The starting design is a 116-residue nanobody (VHH) directed at a KTSC domain-containing protein from Pseudomonadota. All structures and binding effects described here are computed, not measured.

Target sequence: MRRVESSSIETVSYDHETRRLYLRFTGSGKAYVYYDVPSSIFDELMRAESKGGFVNTMIKGSYDYRRL

Starting binder sequence: EVQLVESGGGLVQPGRSLTLSCAASGFTVSRYIMGWYRQAPGKQRELVAAINKGKTYPADSVKGRFTISRDNAKNSIYLQMNSLRPEDTALYYCAAWPRYSEDTYWGQGTQVTVSS

Modelled complex:
């Protein structure tokens, strides 16, 4: 996982082979895996200045997930 | 056949407003993540705003000035651009992301030029 500049997201990691997106949230410290996330969505997340806003809009509610 | 057709671009003075439209055919906009991108000469295409299941995301550079919206009856999305600045000058594209596909659908673009 990579540390990112964000007030709500601590780390982001993406497995291109499995299309699994791994996120760790700063407040809770909890980590999640999101399944079947296209690489184009990951690329836009990494470009976003507000990664928390991007996750809330584009990731949550769009992809199945599991808490790690 | 999937098509995205943008309209509403033009030349406007700084501080003015403009509304862009994107009419979609071949798919239902409410079932996709929809967005507006822009590309200025010599720069990479950047996401301006997106809409997904009623939630909206504006890029930081346009937050508070640009608003994306959707009209399901017309199968269209819009970009309301307020307080336009010269740096908003770009070719604006409508885009659709199928939720699980690597393929993104793109329109041909509409030019917005903000100049005195």
């Amino acid at each position: 996982m990579r540390r990112v500049e964000s007030s709500s997201i601590e780390t982001v990691s993406y497995d291109h082979e499995t299309r699994r997106l791994y996120l760790r949230f700063t407040g809770s410290g909890k980590a999640y895996v999101y399944y079947d996330v296209p690489s184009s969505i990951f690329d836009e997340l990494m470009r976003a200045e507000s990664k928390g806003g991007f996750v809330n809009t584009m990731i949550k509610g769009s992809y199945d997930y599991r808490r790690l | 056949e999937v098509q995205l057709v943008e309209s509403g671009g033009g030349l406007v003075q700084p501080g003015r407003s403009l509304t862009l439209s994107c009419a979609a055919s071949g798919f239902t906009v409410s079932r996709y993540i929809m967005g507006w991108y822009r590309q200025a000469p010599g720069k990479q295409r950047e996401l301006v705003a997106a809409i997904n299941k009623g939630k909206t995301y504006p890029a930081d550079s346009v937050k508070g000035r640009f608003t994306i919206s959707r009209d399901n009856a017309k199968n269209s999305i819009y970009l309301q651009m307020n307080s336009l600045r010269p740096e908003d000058t770009a070719l604006y594209y409508c885009a659709a992301w199928p939720r699980y596909s690597e393929d993104t659908y793109w329109g041909q673009g509409t030019q917005v030029t903000v100049s005195s």

Numbering is sequential along each chain rather than by an antibody scheme, and residues belong to the binder unless assigned to the target.

CDR2 lies along a target helix. Tyr57 rests against target Gly53, Phe54 and Thr57, while Asn52, Lys53, Lys55 and Thr56 hydrogen-bond to that helix and the following loop. Ile33, Ala50 and Trp97 surround target Met58. CDR3 reaches target Tyr63 and Ser39, and its Glu102 forms a salt bridge with target Arg19. In the framework, Tyr37 hydrogen-bonds to target Glu44, Leu47 meets target Phe54, and Asp60 sits near the like charge of target Glu49.

Each trial mutates the reference, meaning the best design so far, and is compared with it.

## Trial 1: positions 33 and 55

Substituting isoleucine 33 to leucine and lysine 55 to isoleucine reduces predicted affinity. In the reference, Ile33 of CDR1 touches target Met58, and Lys55 of CDR2 hydrogen-bonds to the target Asn56 backbone. The variant cannot be placed reliably on the target, so its contacts offer no explanation, and neither mutation can be singled out.

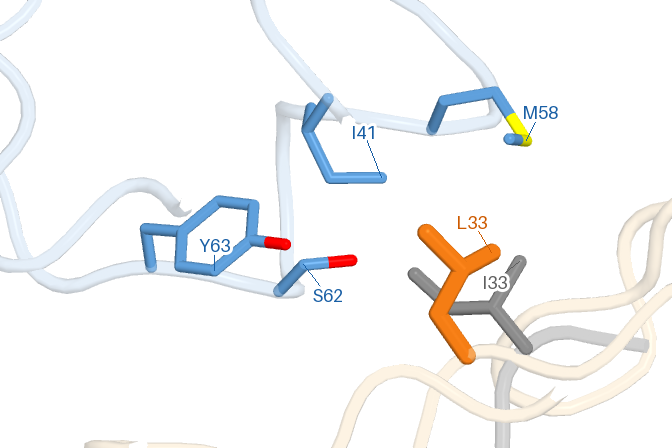
Isoleucine 33 (gray) to leucine (orange), with target Ile41, Met58, Ser62 and Tyr63 in blue. Here and below, any dashes link polar atoms that lie close in one sampled model; the discussion ignores those that don't recur across predictions.

## Trial 2: position 56

Predicted affinity following threonine 56 to asparagine turns out about unchanged. This CDR2 residue loses its backbone hydrogen bond to target Thr57 and now only grazes it. New bonds from the Asp60 and Ser61 backbones to target Glu49 may compensate, although the acidic Glu46 also comes near that residue.

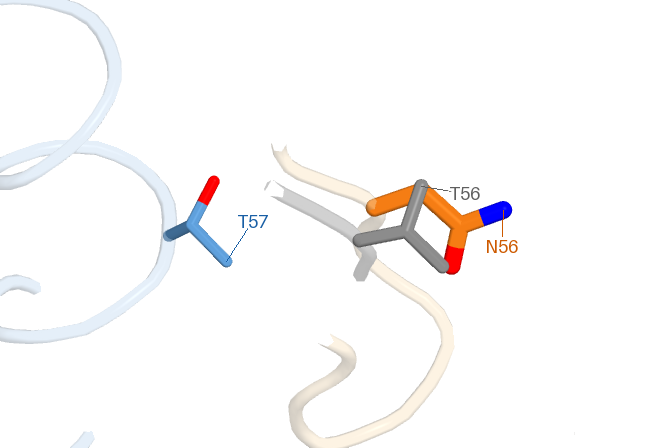
Threonine 56 to asparagine, beside target Thr57.

## Trial 3: position 52

The asparagine 52 to leucine variant is predicted to engage the target less strongly than the reference. Asn52 hydrogen-bonds to target Ser62 and the target Thr57 backbone. Leucine is similar in size but has no polar side-chain group, a plausible cause, though the variant has no dependable pose to confirm it.

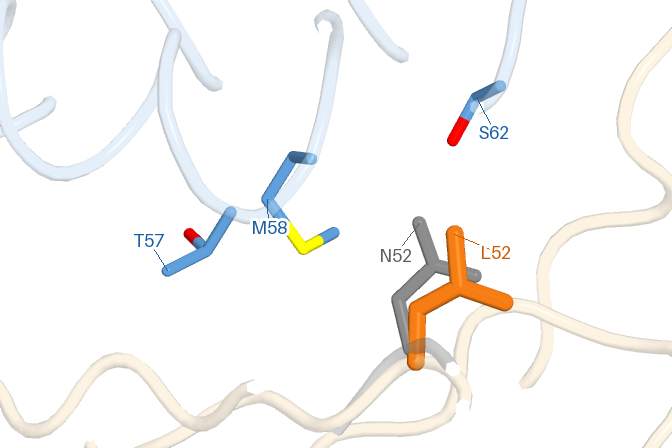
Asparagine 52 to leucine, with target Thr57, Met58 and Ser62.

## Trial 4: position 57

Following tyrosine 57 to leucine, the modelled complex is about equally stable. Leucine keeps the packing against target Gly53, Phe54 and Thr57, which suggests that a suitably shaped aliphatic side chain can replace the ring on this helix face.

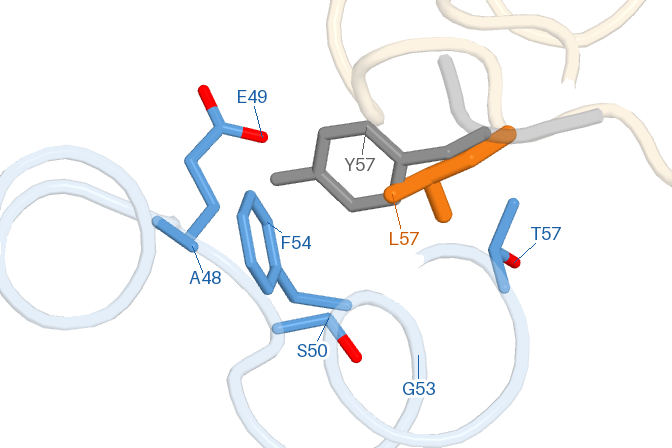
Tyrosine 57 to leucine, with target Gly53, Phe54 and Thr57.

## Trial 5: position 97

Tryptophan 97 to leucine is predicted to be roughly neutral for binding. The large CDR3 ring lies against target Ile41 and Met58, whereas leucine hardly reaches them. That bulk appears dispensable.

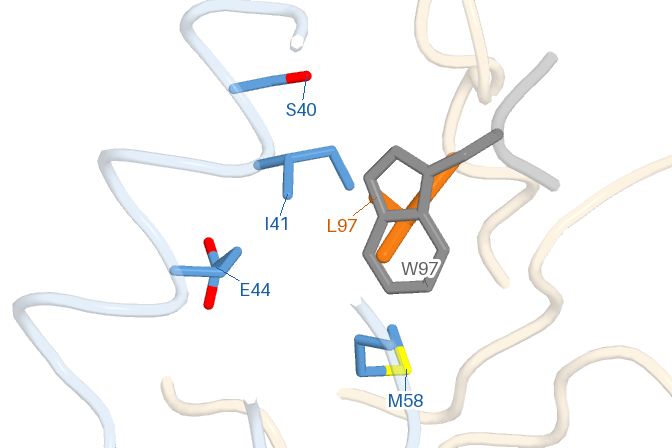
Tryptophan 97 to leucine, with target Ile41 and Met58.

## Trial 6: positions 58 and 104

Substituting proline 58 to tyrosine and threonine 104 to isoleucine enhances predicted affinity. In CDR3, Ile104 settles against target Ser40, which threonine only brushes. Position 58 in CDR2 has no lasting target contact before or after, so any effect there is probably indirect. Lys55 gains a hydrogen bond to the target Lys60 backbone and the Glu102 backbone gains one to target Ser40, while Ala50 leaves target Met58. The mutations are not tested separately, and both carry forward into the new reference.

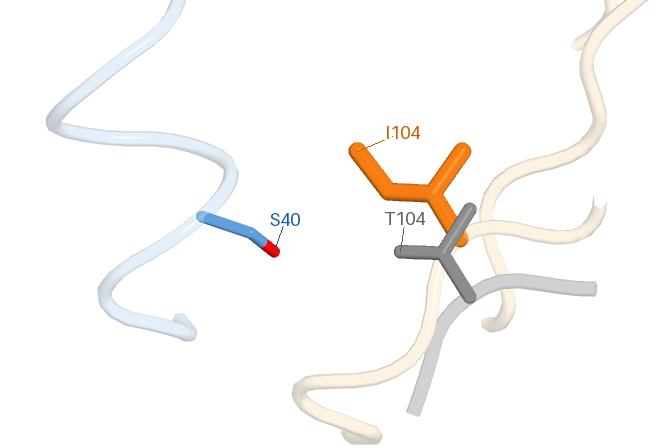
Threonine 104 to isoleucine, beside target Ser40.

## Trial 7: position 102

Computed affinity following glutamate 102 to aspartate is essentially unchanged. The shorter acid loses the salt bridge to target Arg19 and the packing against target Pro38 and Ser39, but still hydrogen-bonds to target Ser39. Those bonds at the start of a helix may matter more than the charge pair.

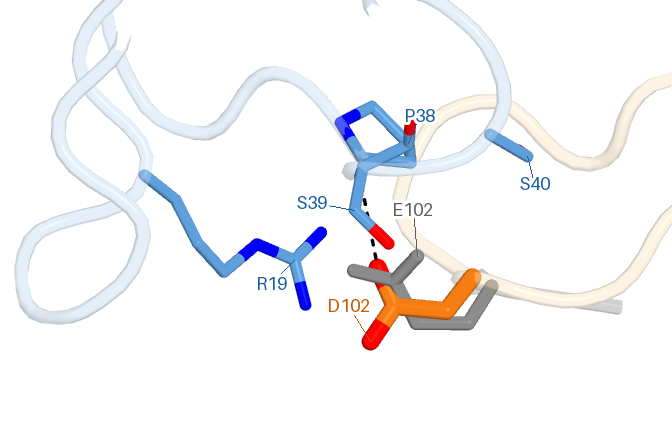
Glutamate 102 to aspartate, with target Arg19, Pro38, Ser39 and Ser40.

## Trial 8: positions 99 and 100

The variant with arginine 99 to glutamine and tyrosine 100 to arginine is expected to engage the target about as strongly as the reference. Gln99 adds a hydrogen bond to the target Ser62 backbone, while Arg100 gives up the ring's contact with target Asp36 and Tyr63. These CDR3 positions keep their own backbone bonds to target Tyr63 and Arg19, which may explain the tolerance.

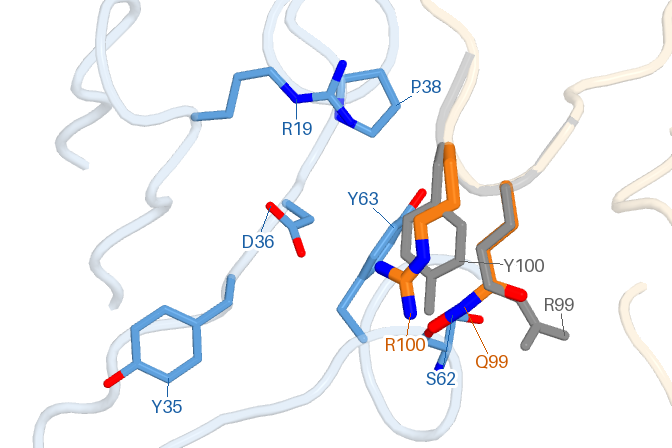
Arginine 99 to glutamine and tyrosine 100 to arginine, with target Arg19, Asp36, Ser62 and Tyr63.

## Trial 9: position 55

Following lysine 55 to serine, the complex is predicted to be about as stable. Serine still touches target Thr57 but loses the bonds to the backbone of target Asn56 and Lys60. Lysine's long, flexible reach seems to add little.

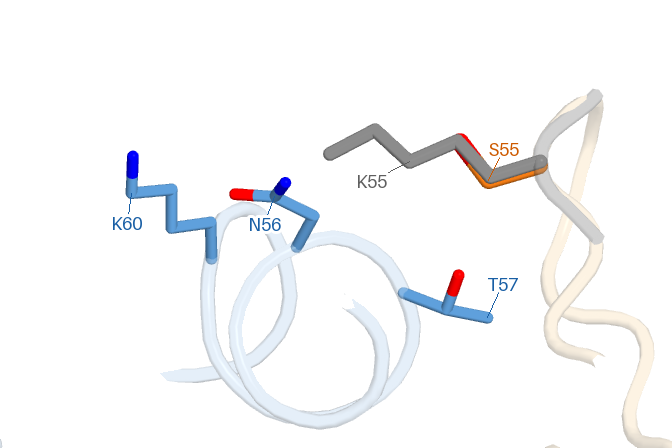
Lysine 55 to serine, with target Asn56, Thr57 and Lys60.

## Trial 10: positions 57 and 102

Tyrosine 57 to proline with glutamate 102 to aspartate is predicted to be highly detrimental to binding. Pro57 retains target Thr57 but loses target Ser50, Gly53 and Phe54, and Asn52 loses its bond to the target Thr57 backbone. Asp102 keeps the salt bridge here and is neutral alone in trial 7, so proline is the likely cause.

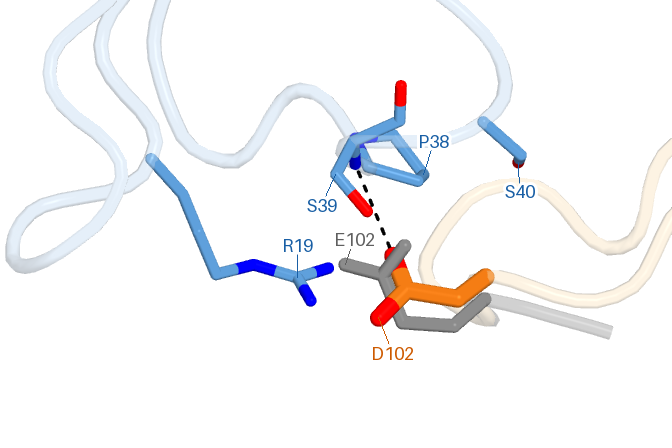
Glutamate 102 to aspartate, with target Arg19, Ser39 and Ser40.

## Trial 11: positions 57 and 99

Substituting tyrosine 57 to arginine and arginine 99 to lysine greatly reduces predicted affinity. No trustworthy pose emerges. Lysine preserves the charge beside target Ser62 and Tyr63, whereas arginine puts a charge where the ring covers target Gly53 and Phe54. That makes position 57 the stronger suspect, though the trial does not isolate it.

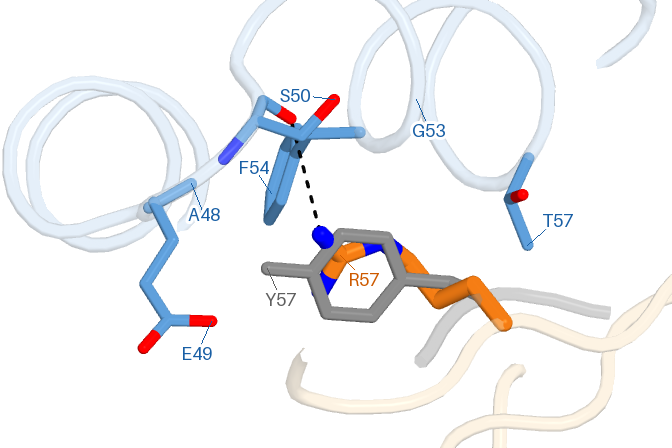
Tyrosine 57 to arginine, with target Ser50, Gly53, Phe54 and Thr57.

## Trial 12: positions 52 and 57

Predicted affinity following asparagine 52 to leucine and tyrosine 57 to glycine turns out lower. Leu52 touches target Ser62 without asparagine's hydrogen bonds, and Gly57 has no side chain to cover the helix. Lys53 and Lys55 also lose bonds to the backbone of target Gly61 and Asn56, suggesting a wider loosening of CDR2.

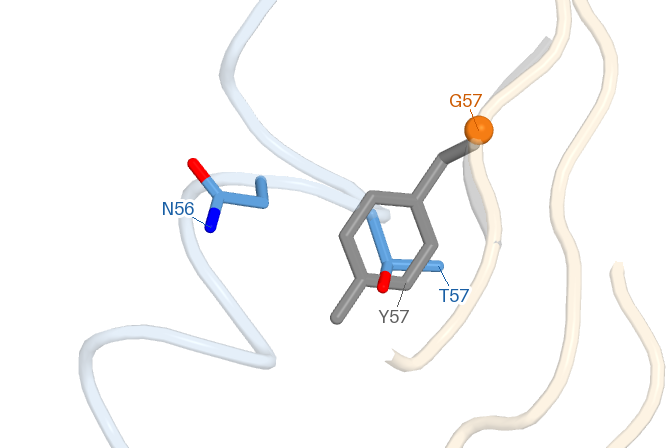
Tyrosine 57 to glycine near target Asn56 and Thr57, with the old binder overlaid on the new pose.

## Trial 13: positions 97 and 102

The variant with tryptophan 97 to leucine and glutamate 102 to serine is predicted to engage the target more strongly than the reference. Leu97 holds target Ile41 and releases target Met58, which Ala50 touches again. Ser102 gives up the salt bridge but keeps the hydrogen bonds to target Ser39, and Ala59 now meets target Glu49. Smaller CDR3 side chains may let the binder seat better. Leucine alone is neutral in the starting design, but serine is never tested alone, so the gain belongs to the pair. Both join the reference.

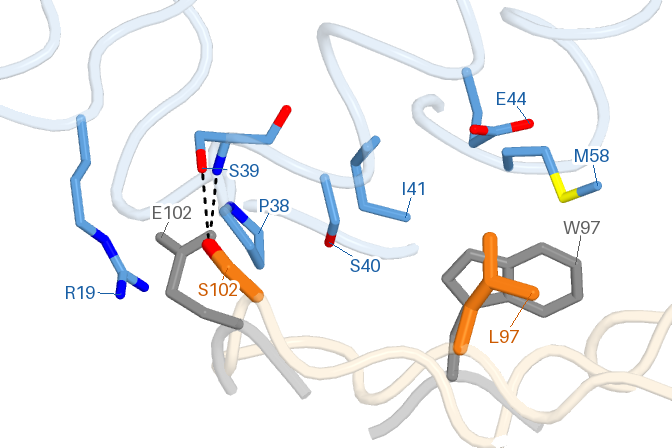
Tryptophan 97 to leucine and glutamate 102 to serine, with target Arg19, Ser39, Ile41 and Met58.

## Trial 14: positions 57 and 100

Following tyrosine 57 to threonine and tyrosine 100 to arginine, the modelled complex is less stable. The small threonine reaches only target Thr57, losing the ring's other packing and a hydrogen bond to the target Ser50 backbone. Arg100 again loses target Asp36 and Tyr63, but its tolerance in trial 8 points tentatively to position 57.

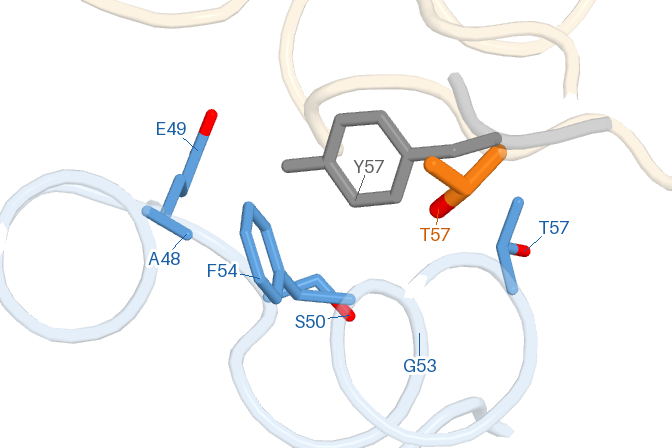
Tyrosine 57 to threonine, with target Ser50, Gly53, Phe54 and Thr57.

## Trial 15: position 98

Proline 98 to serine is predicted to benefit binding. The contacts do not explain this: either residue only skims target Pro38, serine also brushes target Ile41, and Tyr100 loses its packing against target Asp36 and Tyr63. Removing proline's ring may relax the CDR3 backbone. The mutation is carried forward.

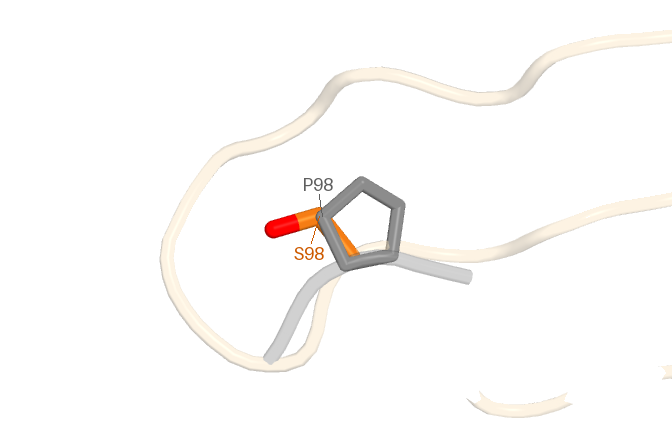
Proline 98 to serine, with no target residue near enough to draw.

## Trial 16: positions 102 and 104

Substituting serine 102 to asparagine and isoleucine 104 to aspartate reduces predicted affinity. Both new residues hydrogen-bond to target Ser40, but isoleucine's packing there disappears. The added bonds may not repay that loss and the cost of stripping water from a carboxylate, though neither mutation is isolated.

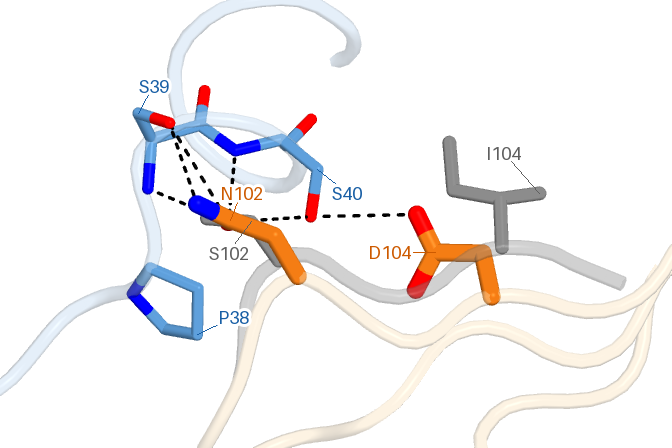
Serine 102 to asparagine and isoleucine 104 to aspartate, with target Pro38, Ser39 and Ser40.

## Trial 17: position 57

Computed affinity following tyrosine 57 to isoleucine is lower. Isoleucine still covers target Gly53, Phe54 and Thr57, but lacks the hydrogen bonds that Tyr57 now makes to the backbone of target Glu49 and Ser50. Leu47 also leaves target Phe54. Those bonds are absent from the starting design, which may be why leucine is tolerated in trial 4; isoleucine's different branching could also matter.

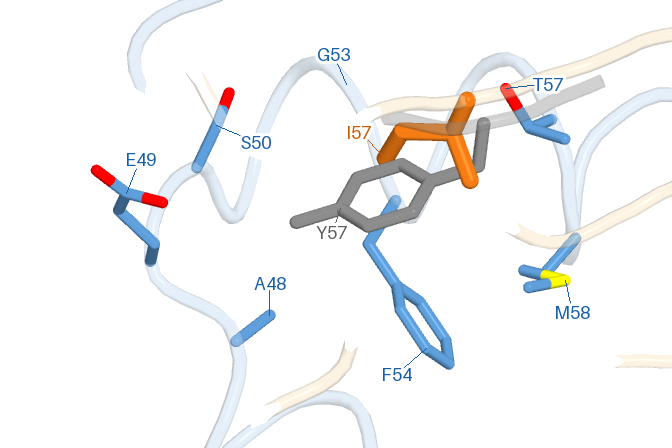
Tyrosine 57 to isoleucine, with target Glu49, Ser50, Gly53, Phe54 and Thr57.

## Trial 18: position 57

The tyrosine 57 to proline variant is predicted to engage the target far less strongly than the reference. Proline touches only target Thr57 and Met58, and neighbouring Thr56 loses its backbone bond to target Thr57. Besides removing tyrosine's hydrogen bonds and most of its packing, proline probably distorts CDR2.

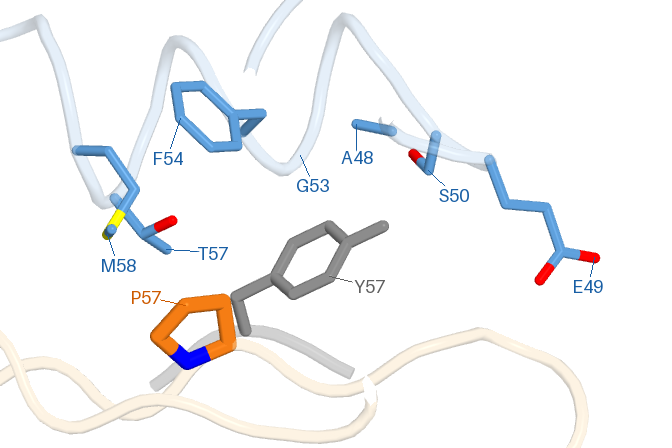
Tyrosine 57 to proline, with target Phe54, Thr57 and Met58.

## Trial 19: positions 52 and 57

Following asparagine 52 to leucine and tyrosine 57 to leucine, the complex is predicted to be less stable. Leu52 trades hydrogen bonds with target Thr57 and Ser62 for contact with target Met58. Leu57 covers target Gly53 and Phe54 but loses the bonds to target Glu49 and Ser50. Nonpolar contact apparently does not make up for these polar anchors.

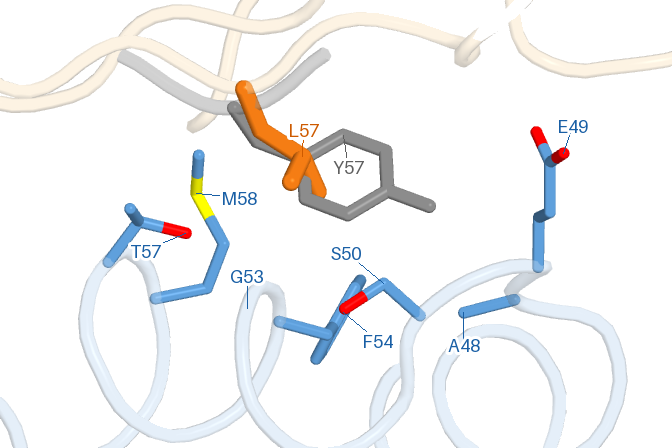
Tyrosine 57 to leucine, with target Glu49, Ser50, Gly53 and Phe54.

## The resulting design and the target's preferences

The best design is the reference set in trial 15. It carries proline 58 to tyrosine, tryptophan 97 to leucine, proline 98 to serine, glutamate 102 to serine and threonine 104 to isoleucine. Its predicted binding is far better than that of the start, and its interface is modelled with confidence.

Final binder sequence: EVQLVESGGGLVQPGRSLTLSCAASGFTVSRYIMGWYRQAPGKQRELVAAINKGKTYYADSVKGRFTISRDNAKNSIYLQMNSLRPEDTALYYCAALSRYSSDIYWGQGTQVTVSS

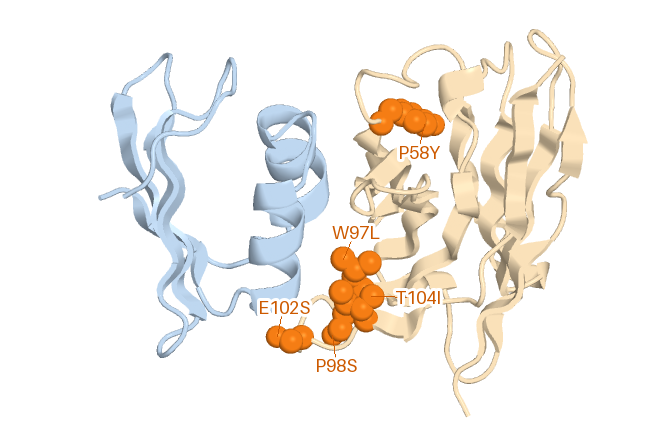
The final complex, with the target pale blue, the binder pale orange and side chains that differ from the start as orange spheres.

The predictions favor a CDR2 anchored by Asn52 and Tyr57. Position 52 suits a compact polar side chain that bonds to target Thr57 and Ser62. Position 57 suits tyrosine, which both covers target Gly53, Phe54 and Thr57 and bonds to the preceding loop. Ile33, Tyr37 and Leu47 support the interface at target Met58, Glu44 and Phe54, though none is tested alone.

In CDR3, the predictions favor leucine 97 against target Ile41 together with a small hydrogen-bonding residue at 102 beside target Ser39. They also favor serine over proline at 98, and a nonpolar residue at 104 against target Ser40, introduced alongside Tyr58. Positions 99 and 100 appear to work mainly through their backbones, and the salt bridge to target Arg19 seems unnecessary.

The predictions argue most strongly against proline at 57, and also against isoleucine there and leucine at 52. On the weaker evidence of paired mutations, they disfavor small or positively charged residues at 57 and an acid at 104.